Designing a minibinder against a Halobacteriales SRPBCC family protein

The target was an SRPBCC family protein from Halobacteriales, possibly a single domain of it.

Target sequence: MGPSSGKDTAPIDYDVLDRLGHRLSGSERFESVEYRPDCAPNSVVLSFDLGYFPVEVERASLQIRWDENNDFSFQYTEHWKDGDHWECRWDCHPNTHSAREHFYSPPDVAPPGTDEPYSEDWRDVTVGILGKLDARIMGLWE

Its binding site combined exposed loop backbone, several charged side chains and a largely hydrophobic helix face. The binder had 66 residues and met this surface with two helices.

Starting binder sequence: MKKSRREEQQERRRRELEKFRRVLEERGIYVEIVMDEDGEVSIDGKVFSNKELMAFMMRTFWALER

The predicted pose of the binder on its target:
């Protein structure tokens, strides 16, 4: 009894992940890019430059998975010095109850999220999500 | 405590402003960035709030990525 039924898995799109890592490594938002796990990467992890954050945030990261069927997951996580953390996730995967669905926006990764259509173009998706993250980061300031 | 929140924030900001200036200079863009003893930042004479400064730096980096 698997976690999903029907059409549910496609191989990781290594070409898209590589392009994501390369593209995002050039963004001044991030101080580092990693592919995880080292041996057979299935995701790319970006660590944010903390210069954009109040000192109470001790680290922030974005983890991205992209499949050959254009399912994806972007998970943003902040860790605060007081032990709190804040997460937000944008997903796209097949769902037998709806066409293509995304869910979960701030402040925690809790269902149900908001449903919105996403482009199949990883570039467009990335720009949109970075825009939302930029807005989040600016919102931490007064 | 060793450093106050204010001192730690100023140190982090100073490092980020130096990075910002360096990135702009690599692109041939020169700005005068001043941070006073109270941590107030001006760029080419315009004083920025914390929020204005972060927005300005992020928008500038976004424009340079295009």

The binder's first helix followed the target's Asp49 to Val57 stretch. Its second lay against the target helix spanning Val127 to Trp141 and ended near the target's Ser27 to Arg29 loop. Both touched target Tyr52.

All structures and binding effects described here were computed, and none was measured in a laboratory. Mutations always refer to the binder, and each trial was compared with the working design, meaning the best one up to that point.

1. The mutations p.Gln9Met/p.Arg12Glu/p.Phe61Tyr made predicted binding much weaker. Binder Arg12 had hydrogen-bonded to the backbone of target Leu50, Phe53, Pro54 and Val57, and binder Gln9 to that of target Val55. The variant could not be placed reliably. Neither glutamate nor methionine can donate such bonds, a plausible cause, although no mutation was isolated.

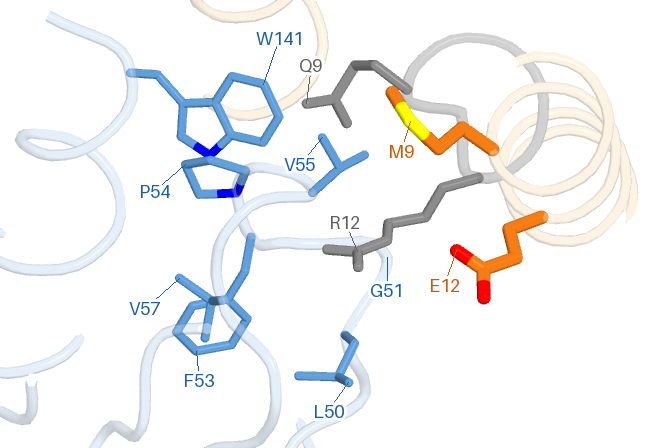
Binder p.Arg12Glu/p.Gln9Met near target Leu50, Phe53, Val55 and Trp141, with old side chains gray, new ones orange and target residues blue. Throughout, dashed lines are the polar contacts of just the one model drawn; the discussion ignores those that don't recur across predictions.

2. With p.Arg12Phe/p.Met58Phe/p.Glu65Val, the predicted effect was negative. No dependable binding geometry emerged. Phenylalanine could not reproduce binder Arg12's hydrogen bonds, nor valine the salt bridge from binder Glu65 to target Arg29, so lost polar contacts may have contributed.

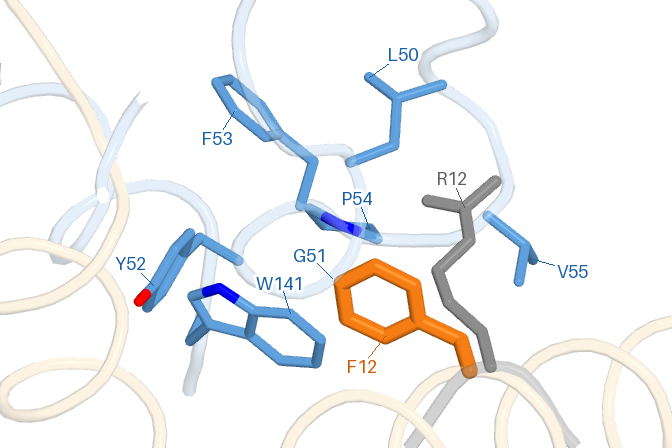
Binder p.Arg12Phe, overlaid on the earlier pose, beside target Leu50, Phe53 and Val55.

3. On its own, p.Arg12Lys weakened predicted binding. The lysine still hydrogen-bonded to the backbone of target Leu50, Phe53 and Pro54, but no longer to Val57. Since the charge was unchanged, the loop probably preferred arginine's broad guanidinium group, which can reach several carbonyls at once.

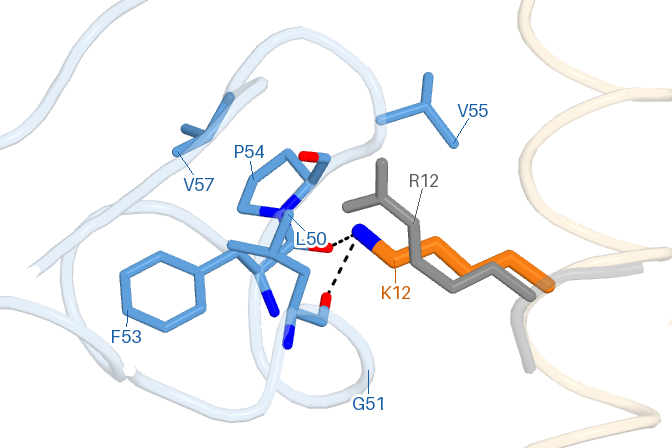
Binder p.Arg12Lys with target Leu50, Phe53, Pro54 and Val57.

4. Predicted binding became much stronger with p.Glu16Arg. The glutamate had sat close to target Asp49, a like charge. Arginine formed salt bridges with target Asp49 and Glu28 and bonded to the Glu28 backbone, while still resting on target Gly51 and Tyr52. Replacing repulsion with attraction likely outweighed binder Lys19's lost contacts with target Glu28. This became the working design.

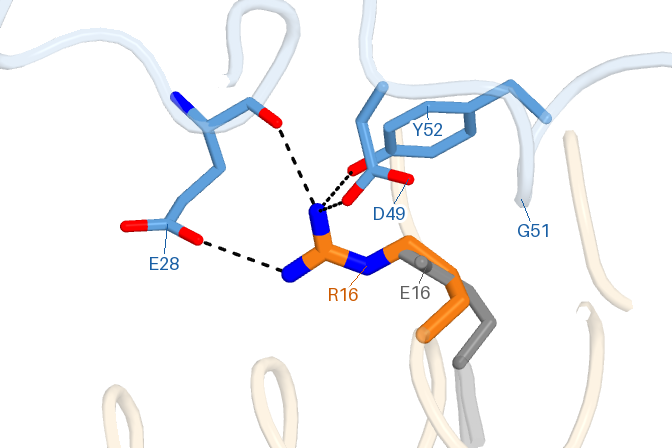
Binder p.Glu16Arg among target Glu28, Asp49, Gly51 and Tyr52.

5. The combination p.Arg16Gln/p.Lys19Glu/p.Glu65Ala had a strongly negative predicted effect. Binder Gln16 bonded to the backbone of target Gly51, but the salt bridges from all the mutated positions disappeared. Binder Glu19 also brought negative charge close to target Glu28, and binder Ala65 made no lasting contact. Poorer charge matching was the likely explanation.

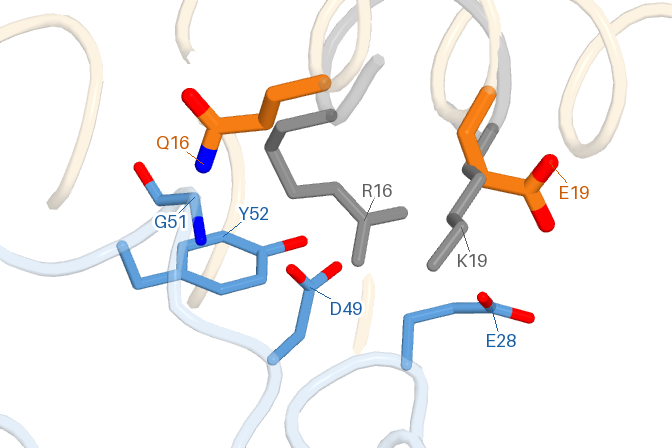
Binder p.Arg16Gln/p.Lys19Glu beside target Glu28, Asp49 and Gly51.

6. After p.Glu8Gln/p.Arg12Gln/p.Lys51Asp, predicted binding was far weaker. Previously, binder Glu8 had paired with target Lys81, binder Arg12 had held the loop backbone, and binder Lys51 had leaned on target Trp141. The new complex was too uncertain to interpret, though losing the arginine was a reasonable suspect given trial 3.

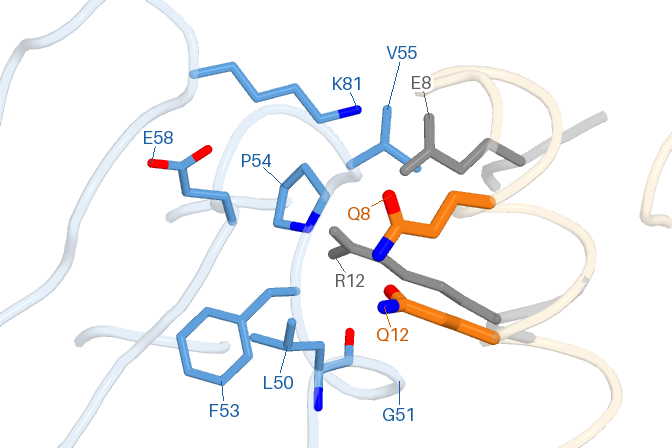
Binder p.Arg12Gln/p.Glu8Gln, overlaid on the earlier pose, near target Leu50, Val55 and Lys81.

7. Introducing p.Gln9Val/p.Val23Tyr/p.Trp62Arg sharply weakened predicted binding. Binder Trp62 had lain against target Arg29, Val127 and Leu130 and hydrogen-bonded to target Asp134. Arginine may have suited that partly hydrophobic patch poorly, and valine could not replace binder Gln9's hydrogen bonds. Without a trustworthy placement, both explanations remained tentative.

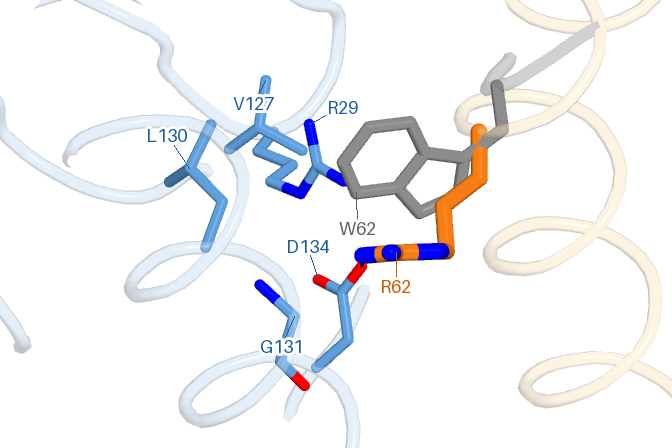
Binder p.Trp62Arg with target Arg29, Val127, Leu130 and Asp134.

8. The predicted effect of p.Trp62Phe alone was strongly negative. Phenylalanine touched target Arg29 and Asp134, but lost the hydrogen bond to Asp134 and the packing against target Val127 and Leu130. Some contacts from the binder's first helix also disappeared. An aromatic ring was apparently insufficient without tryptophan's size and ring NH.

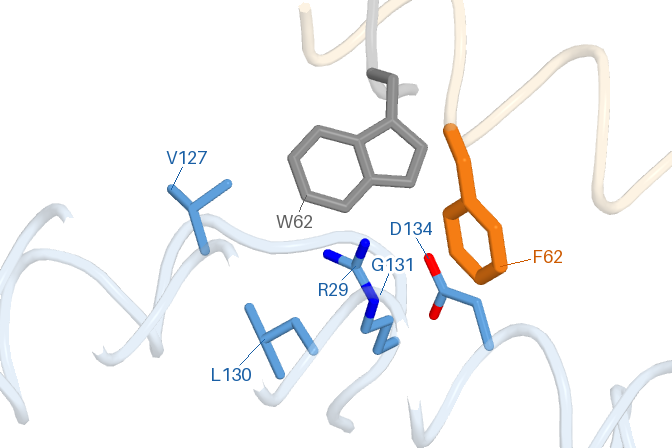
Binder p.Trp62Phe beside target Arg29, Val127, Leu130 and Asp134.

9. For p.Lys51Glu/p.Met58Trp/p.Phe61Ile, predicted binding was much weaker. Binder Glu51 stayed on target Trp141 but also met the acidic target Glu142. Binder Trp58 kept methionine's partners and added target Arg29. However, binder Ile61 and Met57 no longer reached target Tyr52, and binder Ala55 left target Met138, suggesting that the combined changes disturbed the helix's fit.

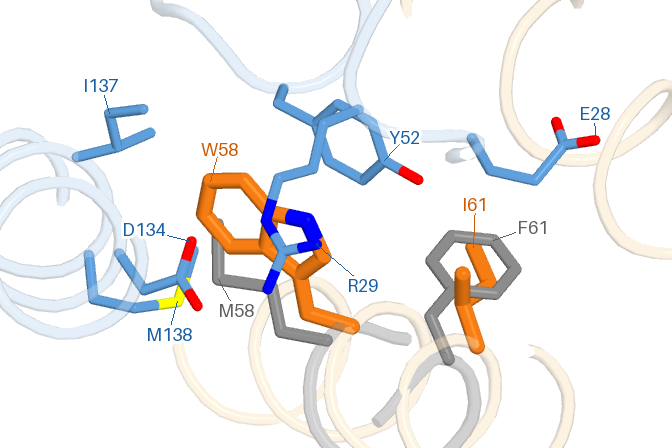
Binder p.Met58Trp/p.Phe61Ile near target Glu28, Arg29, Tyr52 and Met138.

10. The mutations p.Arg12Leu/p.Lys51Trp/p.Met58Val produced a large negative predicted effect. The binder's position was left unresolved. Leucine had no side-chain donors for the target loop, and valine may have been too short to span target Tyr52, Asp134, Ile137 and Met138 as binder Met58 had.

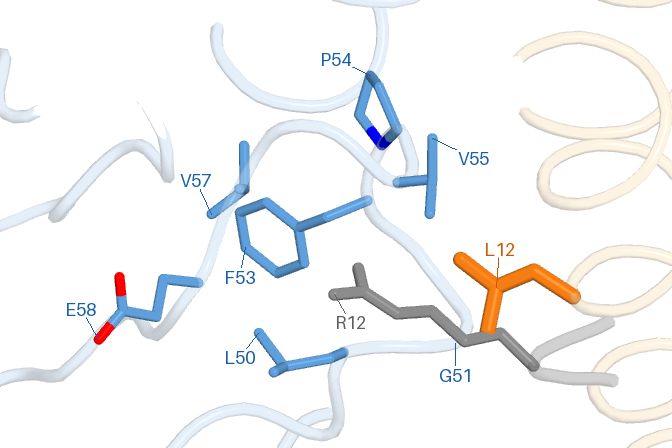
Binder p.Arg12Leu with target Leu50, Phe53, Pro54 and Val57.

11. Predicted binding was far weaker with p.Arg5Ser/p.Lys19His/p.Ala55Tyr. Binder Arg5 and Lys19 had formed salt bridges with target Glu56 and Asp49, respectively, and binder Ala55 had sat against target Met138. Lost charge pairs or crowding by tyrosine could have been responsible, but no reliable complex was available to distinguish them.

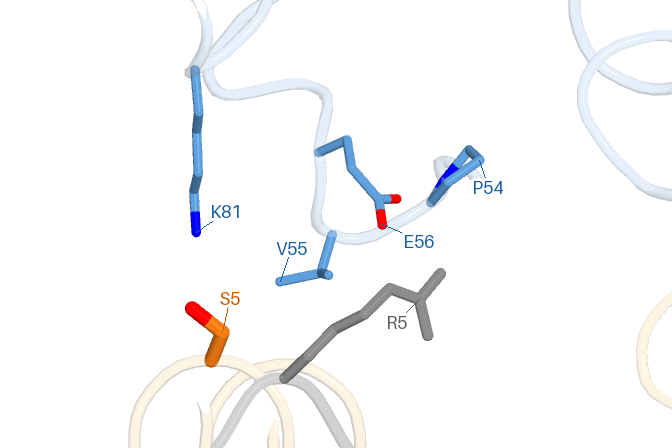
Binder p.Arg5Ser near target Val55 and Glu56.

12. With p.Arg16Leu/p.Asn50Pro/p.Lys51His, the predicted effect was positive. Binder Leu16 kept the packing against target Gly51 and Tyr52 while giving up arginine's polar bonds, and binder Lys19 regained its salt bridge to target Glu28. Binder Pro50 stayed on target Trp141, while binder His51 touched target Met138 and Glu142 as well as Trp141. These gains may have compensated, although no single mutation could be credited. All three entered the working design.

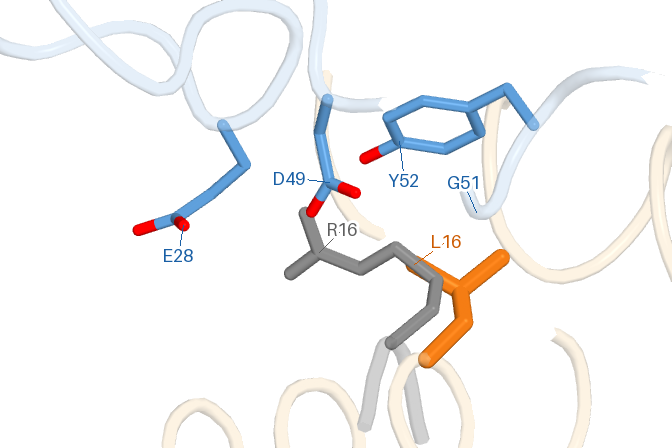
Binder p.Arg16Leu among target Glu28, Asp49, Gly51 and Tyr52.

13. Combining p.Met54Ile/p.Met58Trp/p.Glu65Gln gave weaker predicted binding. Binder Ile54 retained target Tyr52 and Trp141 as partners, but binder Trp58 exchanged target Tyr52 for Arg29. Binder Gln65 bonded to the backbone of target Gly26 and lacked the former salt bridge to target Arg29. Altered packing around the tyrosine was one possible cause.

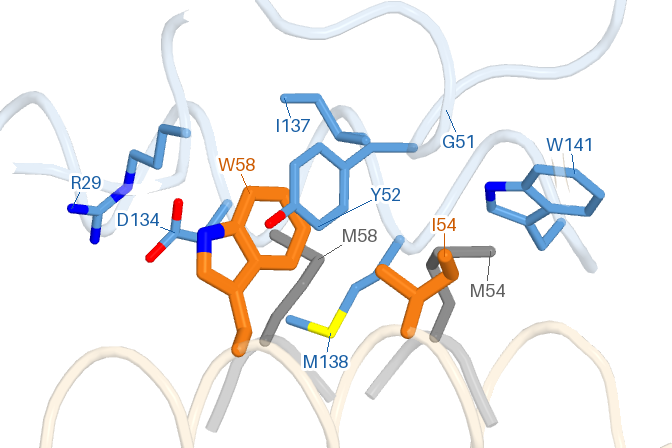
Binder p.Met58Trp/p.Met54Ile beside target Arg29, Tyr52, Ile137 and Trp141.

14. The set p.His51Lys/p.Met54Lys/p.Met58Ile weakened predicted binding greatly. Binder Lys51 gained a salt bridge with target Glu142 but left target Met138 and Trp141. Binder Lys54 lost target Tyr52, and binder Ile58 lost target Asp134 and Ile137. The new charge pair apparently could not offset the reduced coverage of this hydrophobic face.

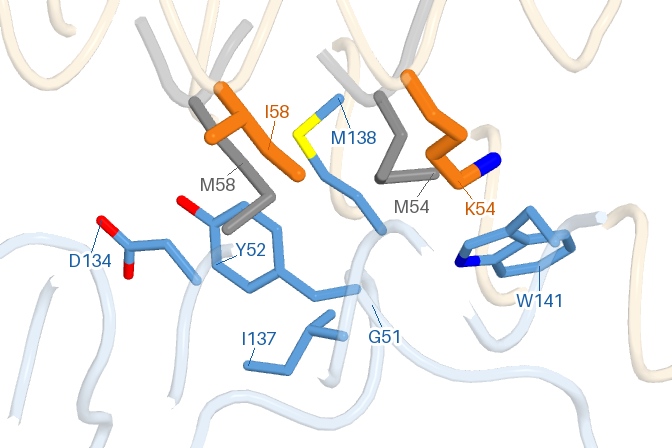
Binder p.Met58Ile/p.Met54Lys with target Tyr52, Ile137, Met138 and Trp141.

15. Predicted binding was stronger after p.Phe61Tyr/p.Ala63Ile/p.Glu65Lys. Binder Tyr61 preserved the ring's packing against target Glu28 and Tyr52 and added a hydrogen bond to the latter. Binder Ile63 and Lys65 had no persistent target partners, so glutamate's loop contacts were lost, but binder Arg66 gained a backbone-to-backbone bond with target Glu28. The new hydrogen bonds may have explained the gain. The three mutations were carried forward together.

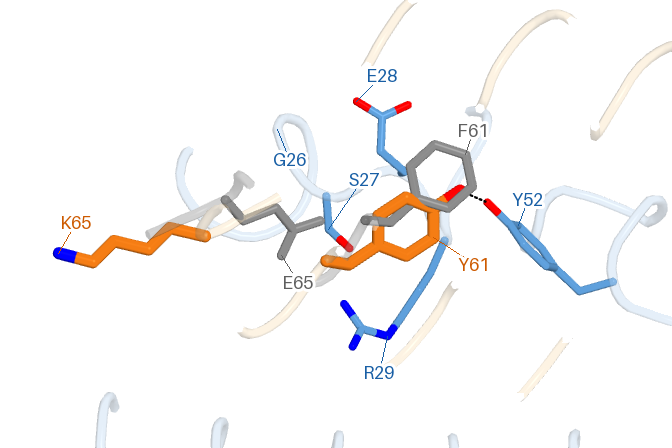
Binder p.Phe61Tyr/p.Glu65Lys near target Ser27, Glu28, Arg29 and Tyr52.

16. The mutations p.Val23Phe/p.Met58Leu/p.Lys65Glu left predicted binding essentially unchanged. Binder Phe23 touched target Glu28 as valine had, while binder Leu58 lost target Tyr52. Binder Glu65 recovered its contacts with target Ser27, Glu28 and Arg29 as binder Arg66 released Glu28, possibly an even exchange. The working design was retained.

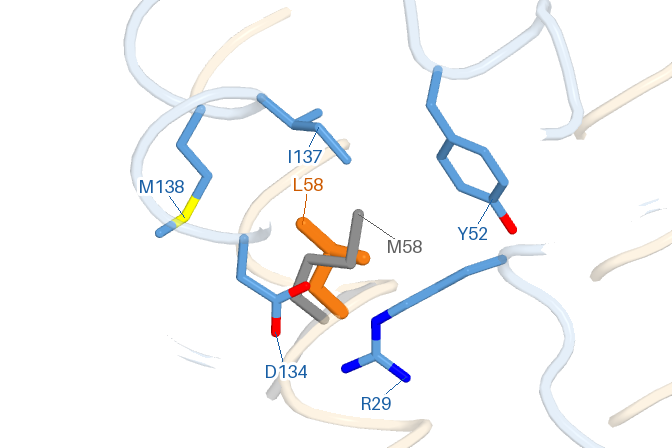
Binder p.Met58Leu beside target Arg29, Tyr52, Asp134 and Ile137.

17. By itself, p.Arg12Ile had a strongly negative predicted effect. Arginine had been bonded to the backbone of target Leu50, Phe53, Pro54 and Val57, and with isoleucine no convincing bound arrangement remained. This single mutation supported the inference that those hydrogen bonds anchored the interface.

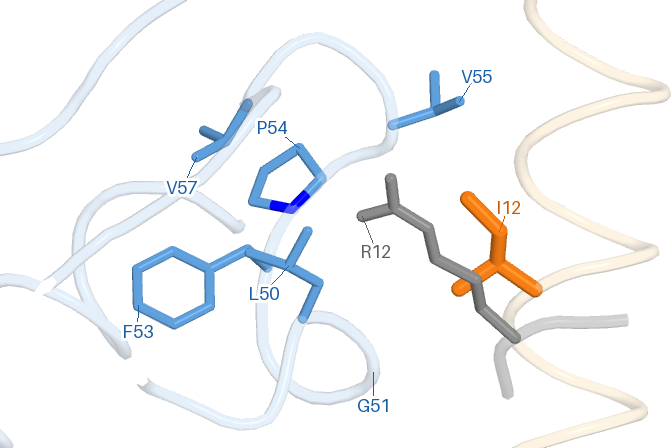
Binder p.Arg12Ile with target Leu50, Phe53, Pro54 and Val57.

18. Following p.Gln9Glu/p.Leu16His/p.Met54Ile, predicted binding was much weaker. Binder Glu9 lost glutamine's bonds to the backbone of target Phe53 and Val55, along with packing against target Pro54 and Trp141. Binder His16 added a bond to the backbone of target Gly51, and binder Ile54 kept methionine's partners, but binder Tyr61 lost its bond to target Tyr52. Removing the donor at position 9 plausibly contributed, though it was not tested alone.

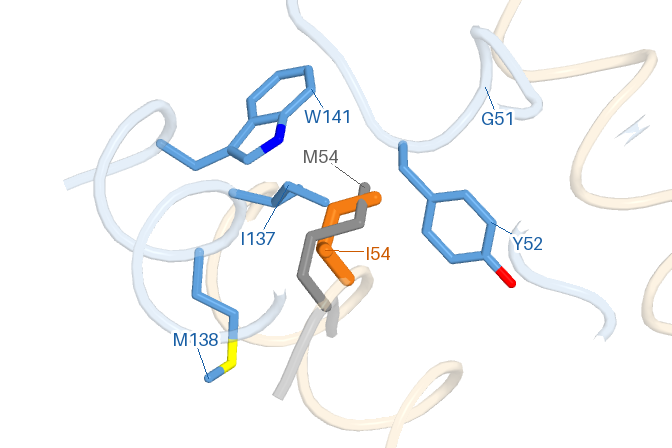
Binder p.Met54Ile near target Tyr52, Ile137 and Trp141.

The best design overall came from trial 15 and had much stronger predicted binding than the start, with a confidently modelled interface. Its net mutations were p.Glu16Leu/p.Asn50Pro/p.Lys51His/p.Phe61Tyr/p.Ala63Ile/p.Glu65Lys.

Final binder sequence: MKKSRREEQQERRRRLLEKFRRVLEERGIYVEIVMDEDGEVSIDGKVFSPHELMAFMMRTYWILKR

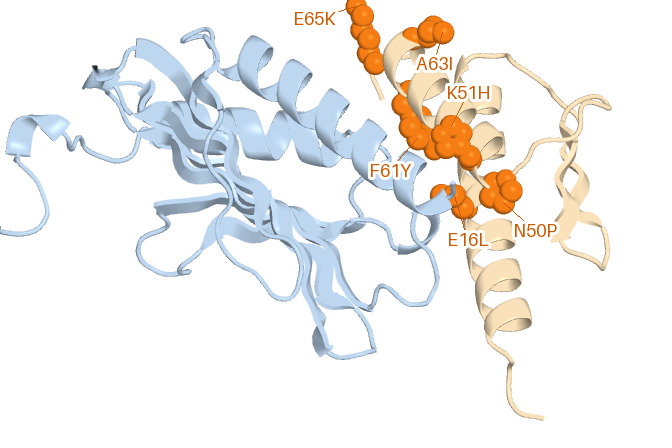
The whole final complex, with the target pale blue, the binder pale orange and side chains that differ from the start as orange spheres.

The predictions most clearly favored two binder residues: Arg12, donating hydrogen bonds to the target backbone between Leu50 and Val57, and Trp62, covering target Val127 and Leu130 while bonding to target Asp134. Even conservative replacements weakened predicted binding. At binder position 16, they favored arginine over glutamate beside target Asp49, and accepted leucine in a design where binder Lys19 paired with the nearby target acids.

Support for other positions came from combined mutations and was less certain. The favored binder kept an amide at Gln9, with Arg5 and Glu8 opposite target Glu56 and Lys81. It surrounded target Tyr52 with flexible, hydrophobic Met54 and Met58 and aromatic Tyr61, and placed Pro50 and His51 against target Trp141. Binder position 65 accommodated either charge, depending on the accompanying mutations. Overall, the predictions argued against removing the donors that faced the target loop, placing acids near target Glu28 and Asp49, or stripping hydrophobic cover from target Tyr52 and the neighboring helix face.